Designing a minibinder against a DJ-1/PfpI domain-containing protein

The target is a DJ-1/PfpI domain-containing protein from Bacillales.

Target sequence: MESKVALIASISSSPYLLAKAGVLKGKKYTVGLTEQARETLGIFEREHYSDNLVVQDGKLITATGSGFIQFGTLIGKALNLSFDERWYQG

Starting binder sequence: SLPPSLAVFIRYNLKTGRRIVLAFRRDRSTVTVRVEQDGDVVRFRIDVDGREPLLIVDPRAEPAAIRRDGVHALVGVDDDGNIHLTVLFERPQ

A model of the two together, with the target as the first chain:
């Protein structure tokens, strides 16, 4: 069910949580899991999986870990926040 | 709730200890990320203008969502041993 949430975003293995909650039903998505893992878990819709770094379907943004920068940039823009492109090593 | 005032994205590599931090902010908030790794468990302290949420991550556990007063975090792990944190800070009143 689509809510009034402006944006739903998930990266790497965490789109699994969205699938469990039914949020991915009928939506294009990606997830940082192998095809075997997706099939074994049994809650992902095979026909809507997209093998891209970042996938957006309306208010839903999902990404693999390799899409980290693109994902973060897209979310920051969607939230209308100023970018801080500084990189630092703790 | 109010729209986030700050989004922090952290990628931390369990094998090398390297981290990359992306911060997107509405104002000039100062963001400091401290990481302590104890075996497979990693503690992230994210200091934002005097608030310092502690996020404890076990990369072998199921992906998790963490929701606390004004902070929403989502944890994922990839096959290369990277922990990915997405941390959203709600706009202060």
């Amino acid at each position: 069910m689509e809510s009034k949430v402006a944006l739903i975003a998930s990266i790497s293995s965490s789109p699994y949580l969205l699938a469990k909650a039914g949020v991915l039903k009928g939506k294009k998505y990606t997830v940082g899991l192998t095809e075997q893992a997706r099939e074994t878990l049994g809650i992902f819709e095979r026909e809507h999986y997209s093998d891209n770094l970042v996938v957006q379907d309306g208010k839903l943004i999902t990404a693999t870990g390799s899409g980290f920068i693109q994902f973060g940039t897209l979310i920051g823009k969607a939230l209308n926040l100023s970018f801080d492109e500084r990189w630092y090593q703790g | 709730s109010l729209p986030p005032s700050l989004a922090v994205f952290i990628r931390y590599n369990l094998k090398t200890g390297r981290r990359i931090v992306l911060a997107f902010r509405r104002d000039r908030s100062t963001v400091t990320v401290r990481v302590e790794q104890d075996g497979d468990v990693v503690r992230f302290r994210i200091d934002v203008d005097g608030r310092e949420p502690l996020l404890i991550v076990d990369p072998r556990a199921e992906p998790a969502a963490i929701r606390r007063d004004g902070v929403h975090a989502l944890v994922g792990v990839d096959d290369d041993g990277n922990i990915h944190l997405t941390v959203l800070f709600e706009r202060p009143q």

Every structure and binding effect described here is a computed prediction, not a measurement.

1. Q: The starting binder has no reliable placement on the target. What do the substitutions R18K, V77Y and H84F do? A: They are predicted to be helpful, and this variant becomes the working design. Binder F84 rests on target I11, S12, G65 and F68, the backbone of binder Y77 hydrogen-bonds to target S12 and S13, and binder K18 makes no lasting contact. Phenylalanine plausibly suits this partly nonpolar patch, though no single substitution can take the credit.

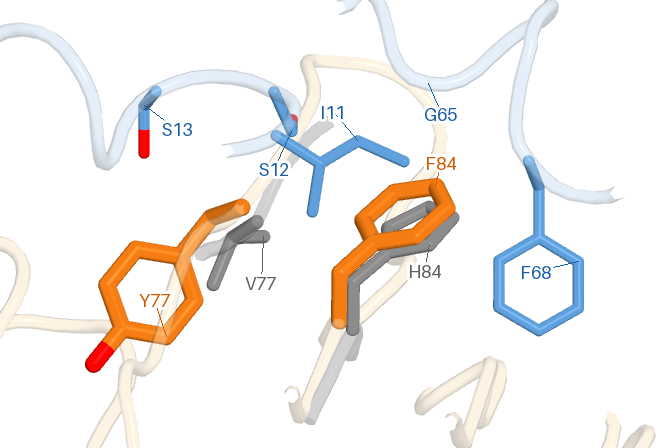
Binder H84F and V77Y, with old side chains gray and new ones orange, beside target I11, S12, S13, G65 and F68 in blue. The close-ups each come from a single predicted structure, whose polar contacts are dashed; the text follows the consensus of the predictions, so the two can differ.

2. Q: Binder A64, in strand 6, grazes target L17. How does A64W fare? A: It is predicted to be harmless but no gain, and is not kept. Despite its size, tryptophan also only grazes that leucine.

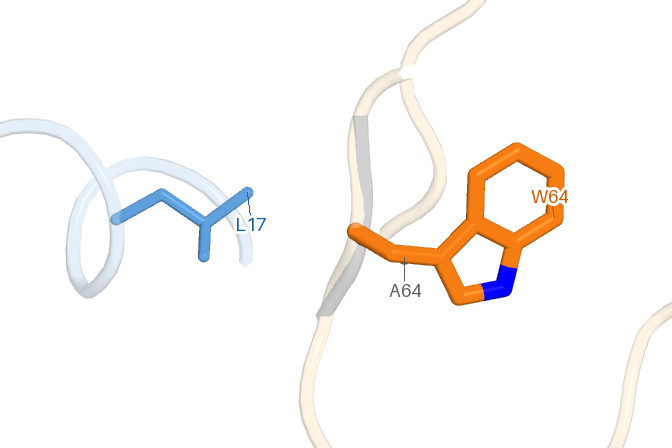
Binder A64W beside target L17.

3. Q: Binder V21, in strand 2, lies against target Y88. What follows from V21I? A: The substitution is predicted to be helpful and is kept. Isoleucine retains the packing and adds a hydrogen bond between its backbone and that of target Y88, suggesting a better-seated strand.

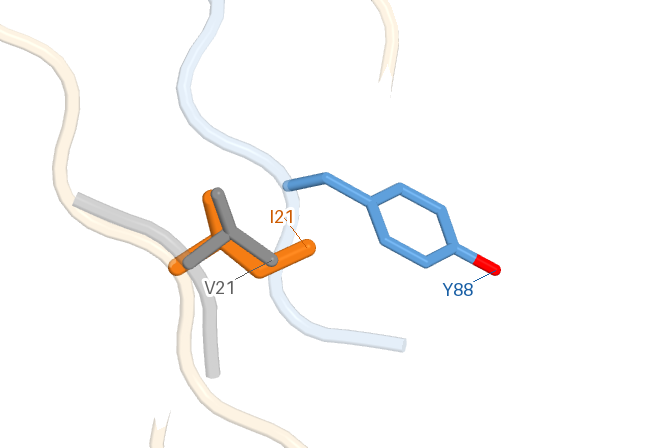
Binder V21I beside target Y88.

4. Q: In strand 2, binder R19 touches target Y88 and G90, while binder I21 packs and hydrogen-bonds with target Y88. What about R19L with I21Y? A: The pair is predicted to be harmless, and the working design stands. Binder L19 forms a backbone bond with target G90 and binder Y21 preserves isoleucine's contacts, but binder I20 loses target F68. Gains and losses may cancel.

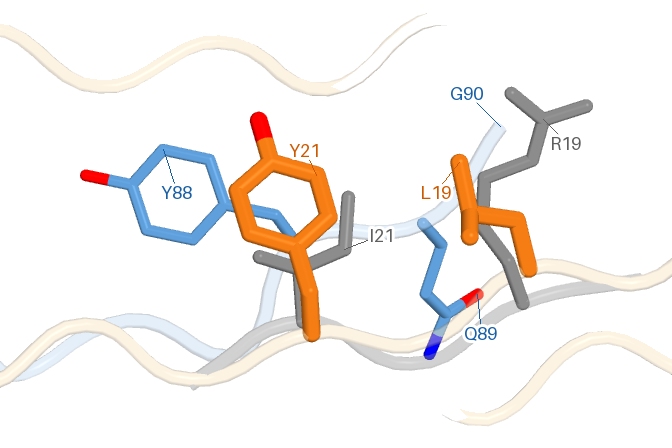
Binder R19L and I21Y beside target Y88, Q89 and G90.

5. Q: Binder S5, in strand 1, brushes target L81, and binder A23, in strand 2, shares a backbone hydrogen bond with target D84. What do S5A and A23V bring? A: They are predicted to be helpful, and both carry forward. Binder V23 keeps the bond and adds packing against target D84 and W87, while binder L22 gains target Y88. Position 5 touches as lightly as before, so the larger, strand-favoring valine is the likelier contributor, although it is not tested alone.

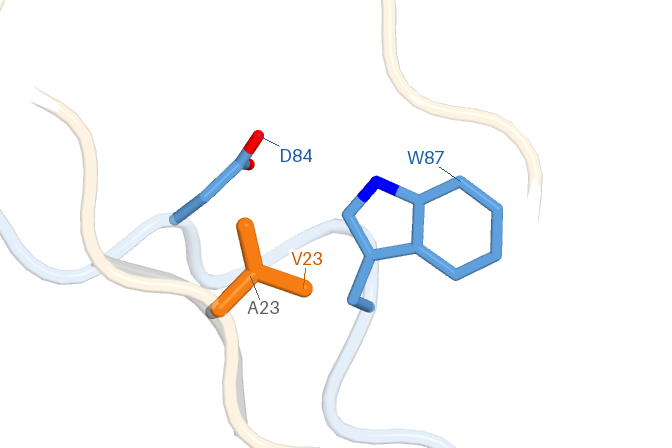
Binder A23V beside target D84 and W87.

6. Q: Binder loop residue E62 skims target Y16 and K20, binder V75 in strand 7 skims target S14, and binder T86 in strand 8 skims target I11 and F71. How do E62L, V75Y and T86F fare? A: They are predicted to be very harmful and are dropped. Binder F86 meets target F68 and F71, while the other two make no lasting contact. The binder shifts, its F9 losing target F71 and its I20 and L22 losing target Y88. The new ring may displace existing packing.

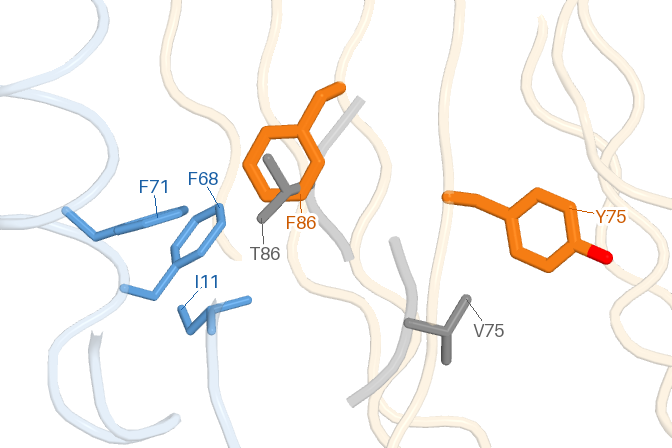
Binder T86F and V75Y with target I11, F68 and F71.

7. Q: Binder P4, in a loop, rests on target L79. What does P4I do? A: It is predicted to be helpful and joins the working design. Isoleucine meets the same leucine, and binder L74 gains target S14. A branched nonpolar side chain, or a backbone freed from proline's ring, may improve the fit.

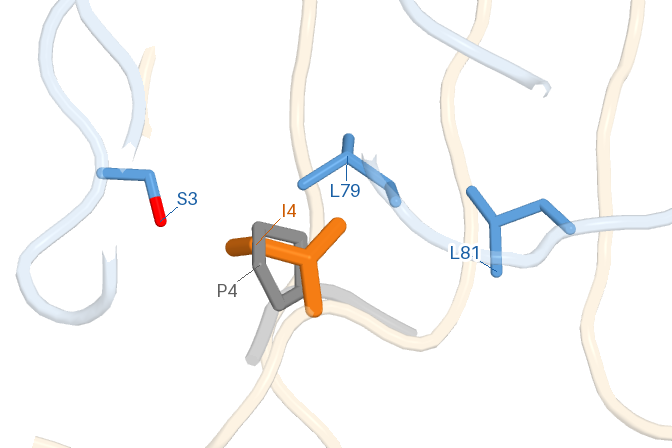
Binder P4I with target S3, L79 and L81.

8. Q: Binder L6, in strand 1, grazes target L81. In strand 2, binder V23 holds target D84 and W87, and binder F24 sits among target G72, T73, G76, L81, S82 and F83. What comes of L6M, V23H and F24I? A: The set is predicted to be severely harmful and is discarded. The binder no longer has a dependable placement. Losing the aromatic ring at 24, making 23 more polar, or both could be responsible.

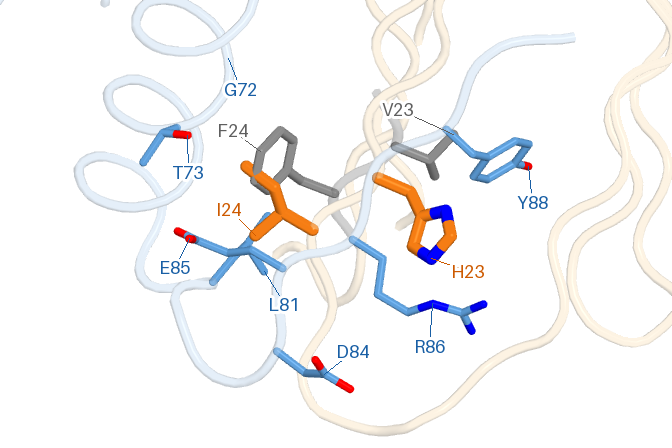
Binder F24I and V23H with target residues including G72, T73, L81 and D84.

9. Q: Binder F24 occupies that same site, binder H72 in strand 7 has no regular partner, and binder T86 brushes target I11 and F71. What about F24E, H72K and T86K? A: These are predicted to be very harmful, and none is kept. Again no trustworthy placement emerges. Burying charge against nonpolar surface is costly, which makes F24E a suspect, but the lysines may contribute.

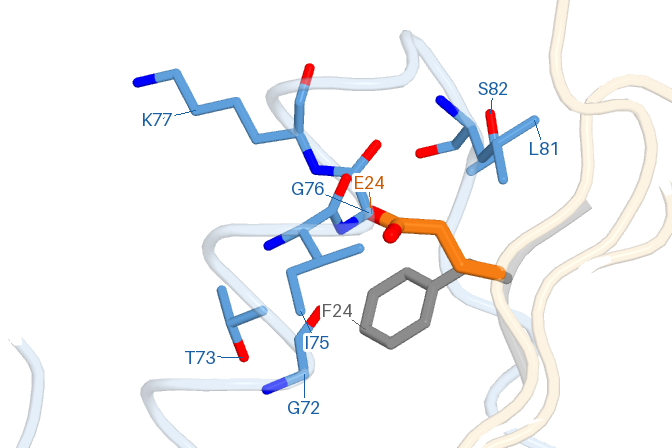
Binder F24E, laid onto the earlier design's pose, with target residues including G72, T73, G76 and L81.

10. Q: In strand 1, binder A5 grazes target L81 and binder R11 lies on target F68. In strand 3, the backbone of binder V31 hydrogen-bonds to target W87. How do A5V, R11F and V31T turn out? A: They are predicted to be strongly harmful and are set aside. Positions 5 and 11 keep their partners, but binder T31 only brushes target W87. Binder P63 loses target L17, and binder Y77 loses its bond to the backbone of target S13. The scattered losses suggest a disturbed fit without identifying its cause.

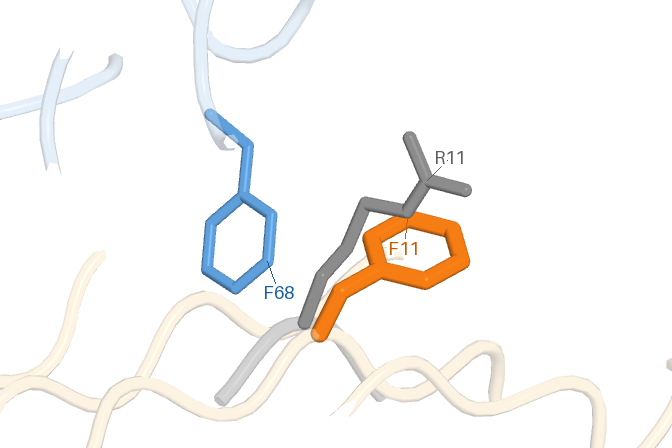
Binder R11F beside target F68.

11. Q: In strand 2, binder I20 touches target F68 and Y88, and binder L22 touches target F68, I69, F83 and Y88. What do I20V and L22M do? A: Predicted to be helpful, both enter the working design. Each gives up target Y88 and keeps its other partners, while methionine also reaches target W87. The pair may fit this hydrophobic cluster more comfortably.

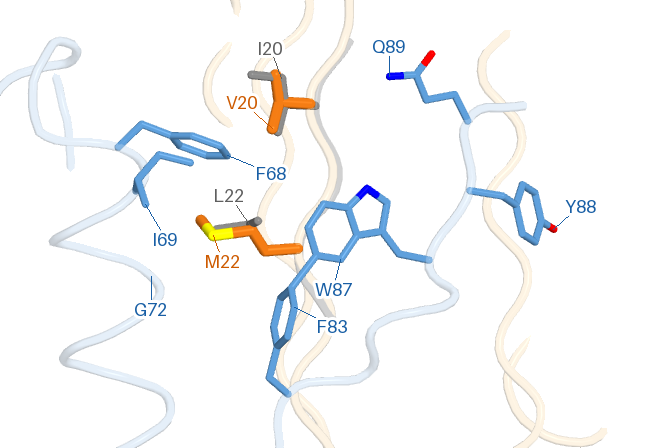
Binder L22M and I20V with target residues including F68, I69, F83, W87 and Y88.

12. Q: Binder L2, in a loop, has no lasting contact, and binder L88, in strand 8, skims target L79. What follows from L2P and L88F? A: They are predicted to be harmless, with no advantage, and are not adopted. Proline stays off the target, while binder F88 settles against target A9, I75 and L79. The contacts do not explain why this extra packing earns nothing.

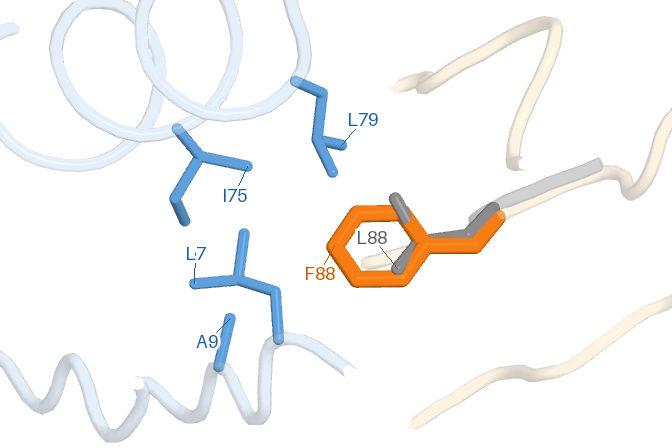
Binder L88F with target L7, A9, I75 and L79.

13. Q: Binder M22 touches target F68, I69, F83 and W87, while binder T32 and P59, in strands 3 and 5, have no regular partners. How do M22L, T32S and P59A fare? A: The combination is predicted to be helpful and is retained. The restored leucine loses target W87, the other two remain out of contact, and binder Y77 loses its bond to the backbone of target S13. These contacts leave the gain unexplained; an effect on the binder's own fold is possible.

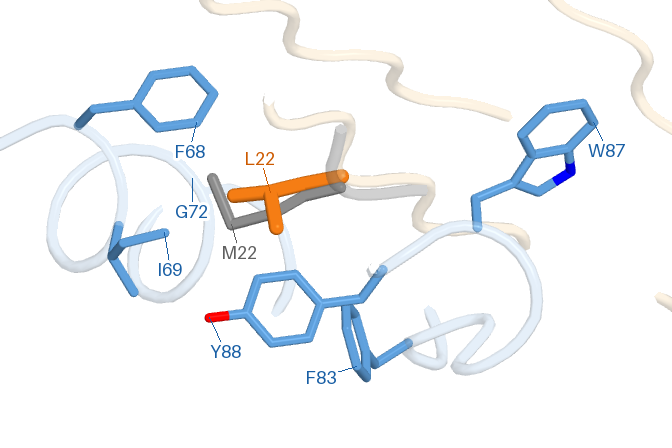
Binder M22L with target residues including F68, I69, F83 and W87.

14. Q: Binder A5 lightly touches target L81. What does A5T do? A: It is predicted to be harmless, and alanine stays. Threonine touches just as lightly, though binder R26 loses its packing on target L81. Position 5 appears peripheral.

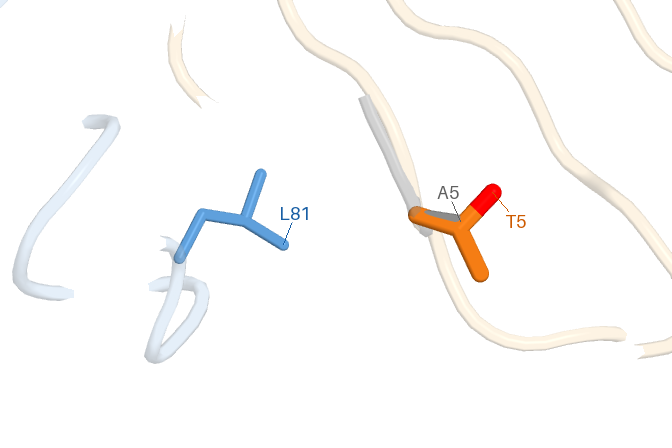
Binder A5T beside target L81.

15. Q: Binder F24 lies between the target helix bearing G72 and G76 and the target loop bearing L81. The binder's own G76, in strand 7, grazes target I11, S13 and S14. What about F24Q with G76A? A: This round is predicted to be very harmful, so the working design stands. Glutamine hydrogen-bonds to the backbone of target G72 and G76 but packs only against target L81. Binder A76 meets target I11, while binder V23 loses its packing on target D84. The new bonds probably cannot replace the ring's broad contact.

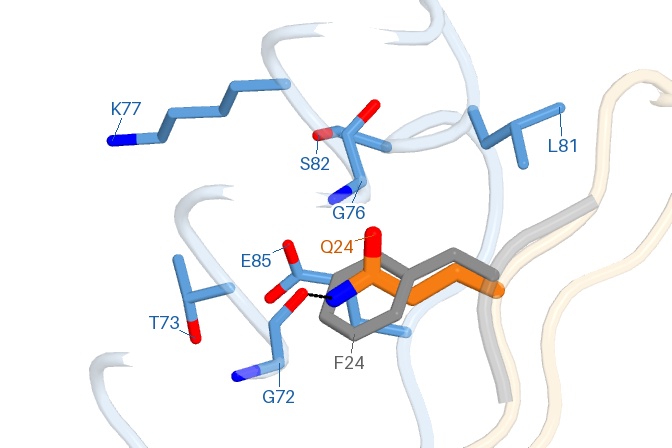
Binder F24Q with target residues including G72, T73, G76 and L81.

16. Q: Binder F24 contacts target G72, T73, G76, L81, S82 and F83. What does F24Y do alone? A: It is predicted to be harmless but no improvement, and phenylalanine stays. Tyrosine preserves most of the packing and hydrogen-bonds to target T73. Set beside the isoleucine, glutamate and glutamine variants, this suggests that the aromatic ring is what matters.

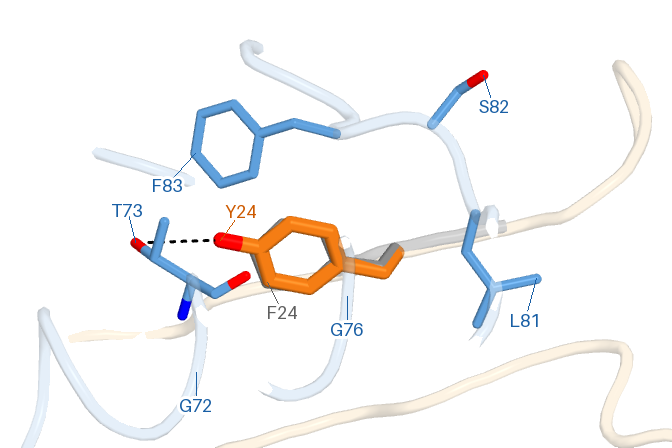
Binder F24Y with target G72, T73, G76, L81, S82 and F83.

17. Q: Binder F9, in strand 1, touches target F68, F71, G72 and I75. Binder loop residue R26 touches target L81, and binder F84, in strand 8, touches target I11, S12, G65 and F68. What comes of F9Y, R26S and F84H? A: They are predicted to be harmful and are dropped. Binder Y9 trades target G72 and I75 for I11, binder H84 loses target F68, and binder S26 only grazes target L81. Binder L22 also loses target F68 and I69. More polar rings may suit this hydrophobic surface less well.

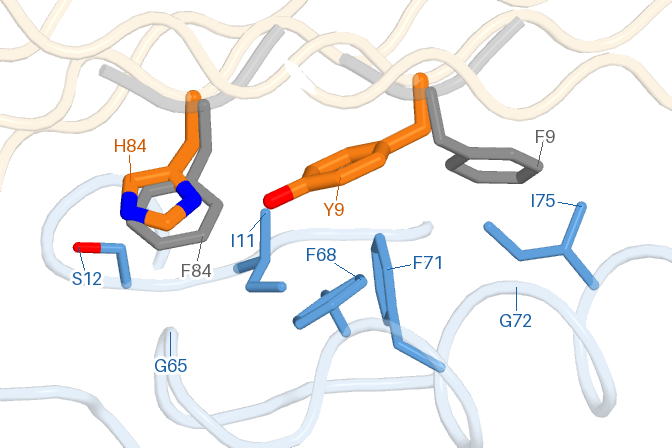
Binder F9Y and F84H with target residues including I11, F68, F71 and I75.

The best design overall comes from round 13. It is predicted to be far better than the start, with a confidently modelled interface, and carries P4I, S5A, R18K, I20V, V21I, A23V, T32S, P59A, V77Y and H84F.

Final binder sequence: SLPIALAVFIRYNLKTGKRVILVFRRDRSTVSVRVEQDGDVVRFRIDVDGREPLLIVDARAEPAAIRRDGVHALVGYDDDGNIFLTVLFERPQ

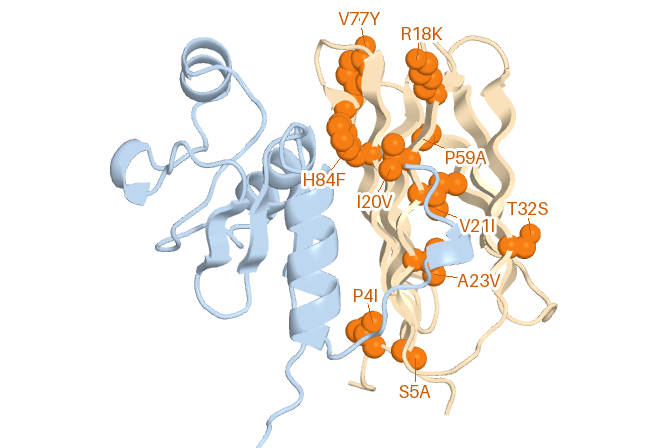
The final complex, with the target pale blue, the binder pale orange and side chains that differ from the start as orange spheres.

The predictions favor a nonpolar binder face over target F68 and its neighbors, with phenylalanine at binder positions 9 and 84 and aliphatic side chains at 20 and 22. At binder position 24 they favor an aromatic ring, phenylalanine or tyrosine, lying against target G72, G76 and L81. Isoleucine is preferred to proline at binder position 4, beside target L79.

They also favor pairing strand 2 with the target's C-terminal stretch. The branched binder residues I21 and V23 rest on target W87, and the backbones of binder V23 and R25 bond to target D84 and S82, respectively. Binder R25 adds a salt bridge to target D84, while elsewhere the backbone of binder Y77 holds target S12 and S13.

The predictions discourage nonaromatic residues at binder position 24, more polar rings at 9 and 84, and bulk or charge at 86, although each warning rests on substitutions made in combination.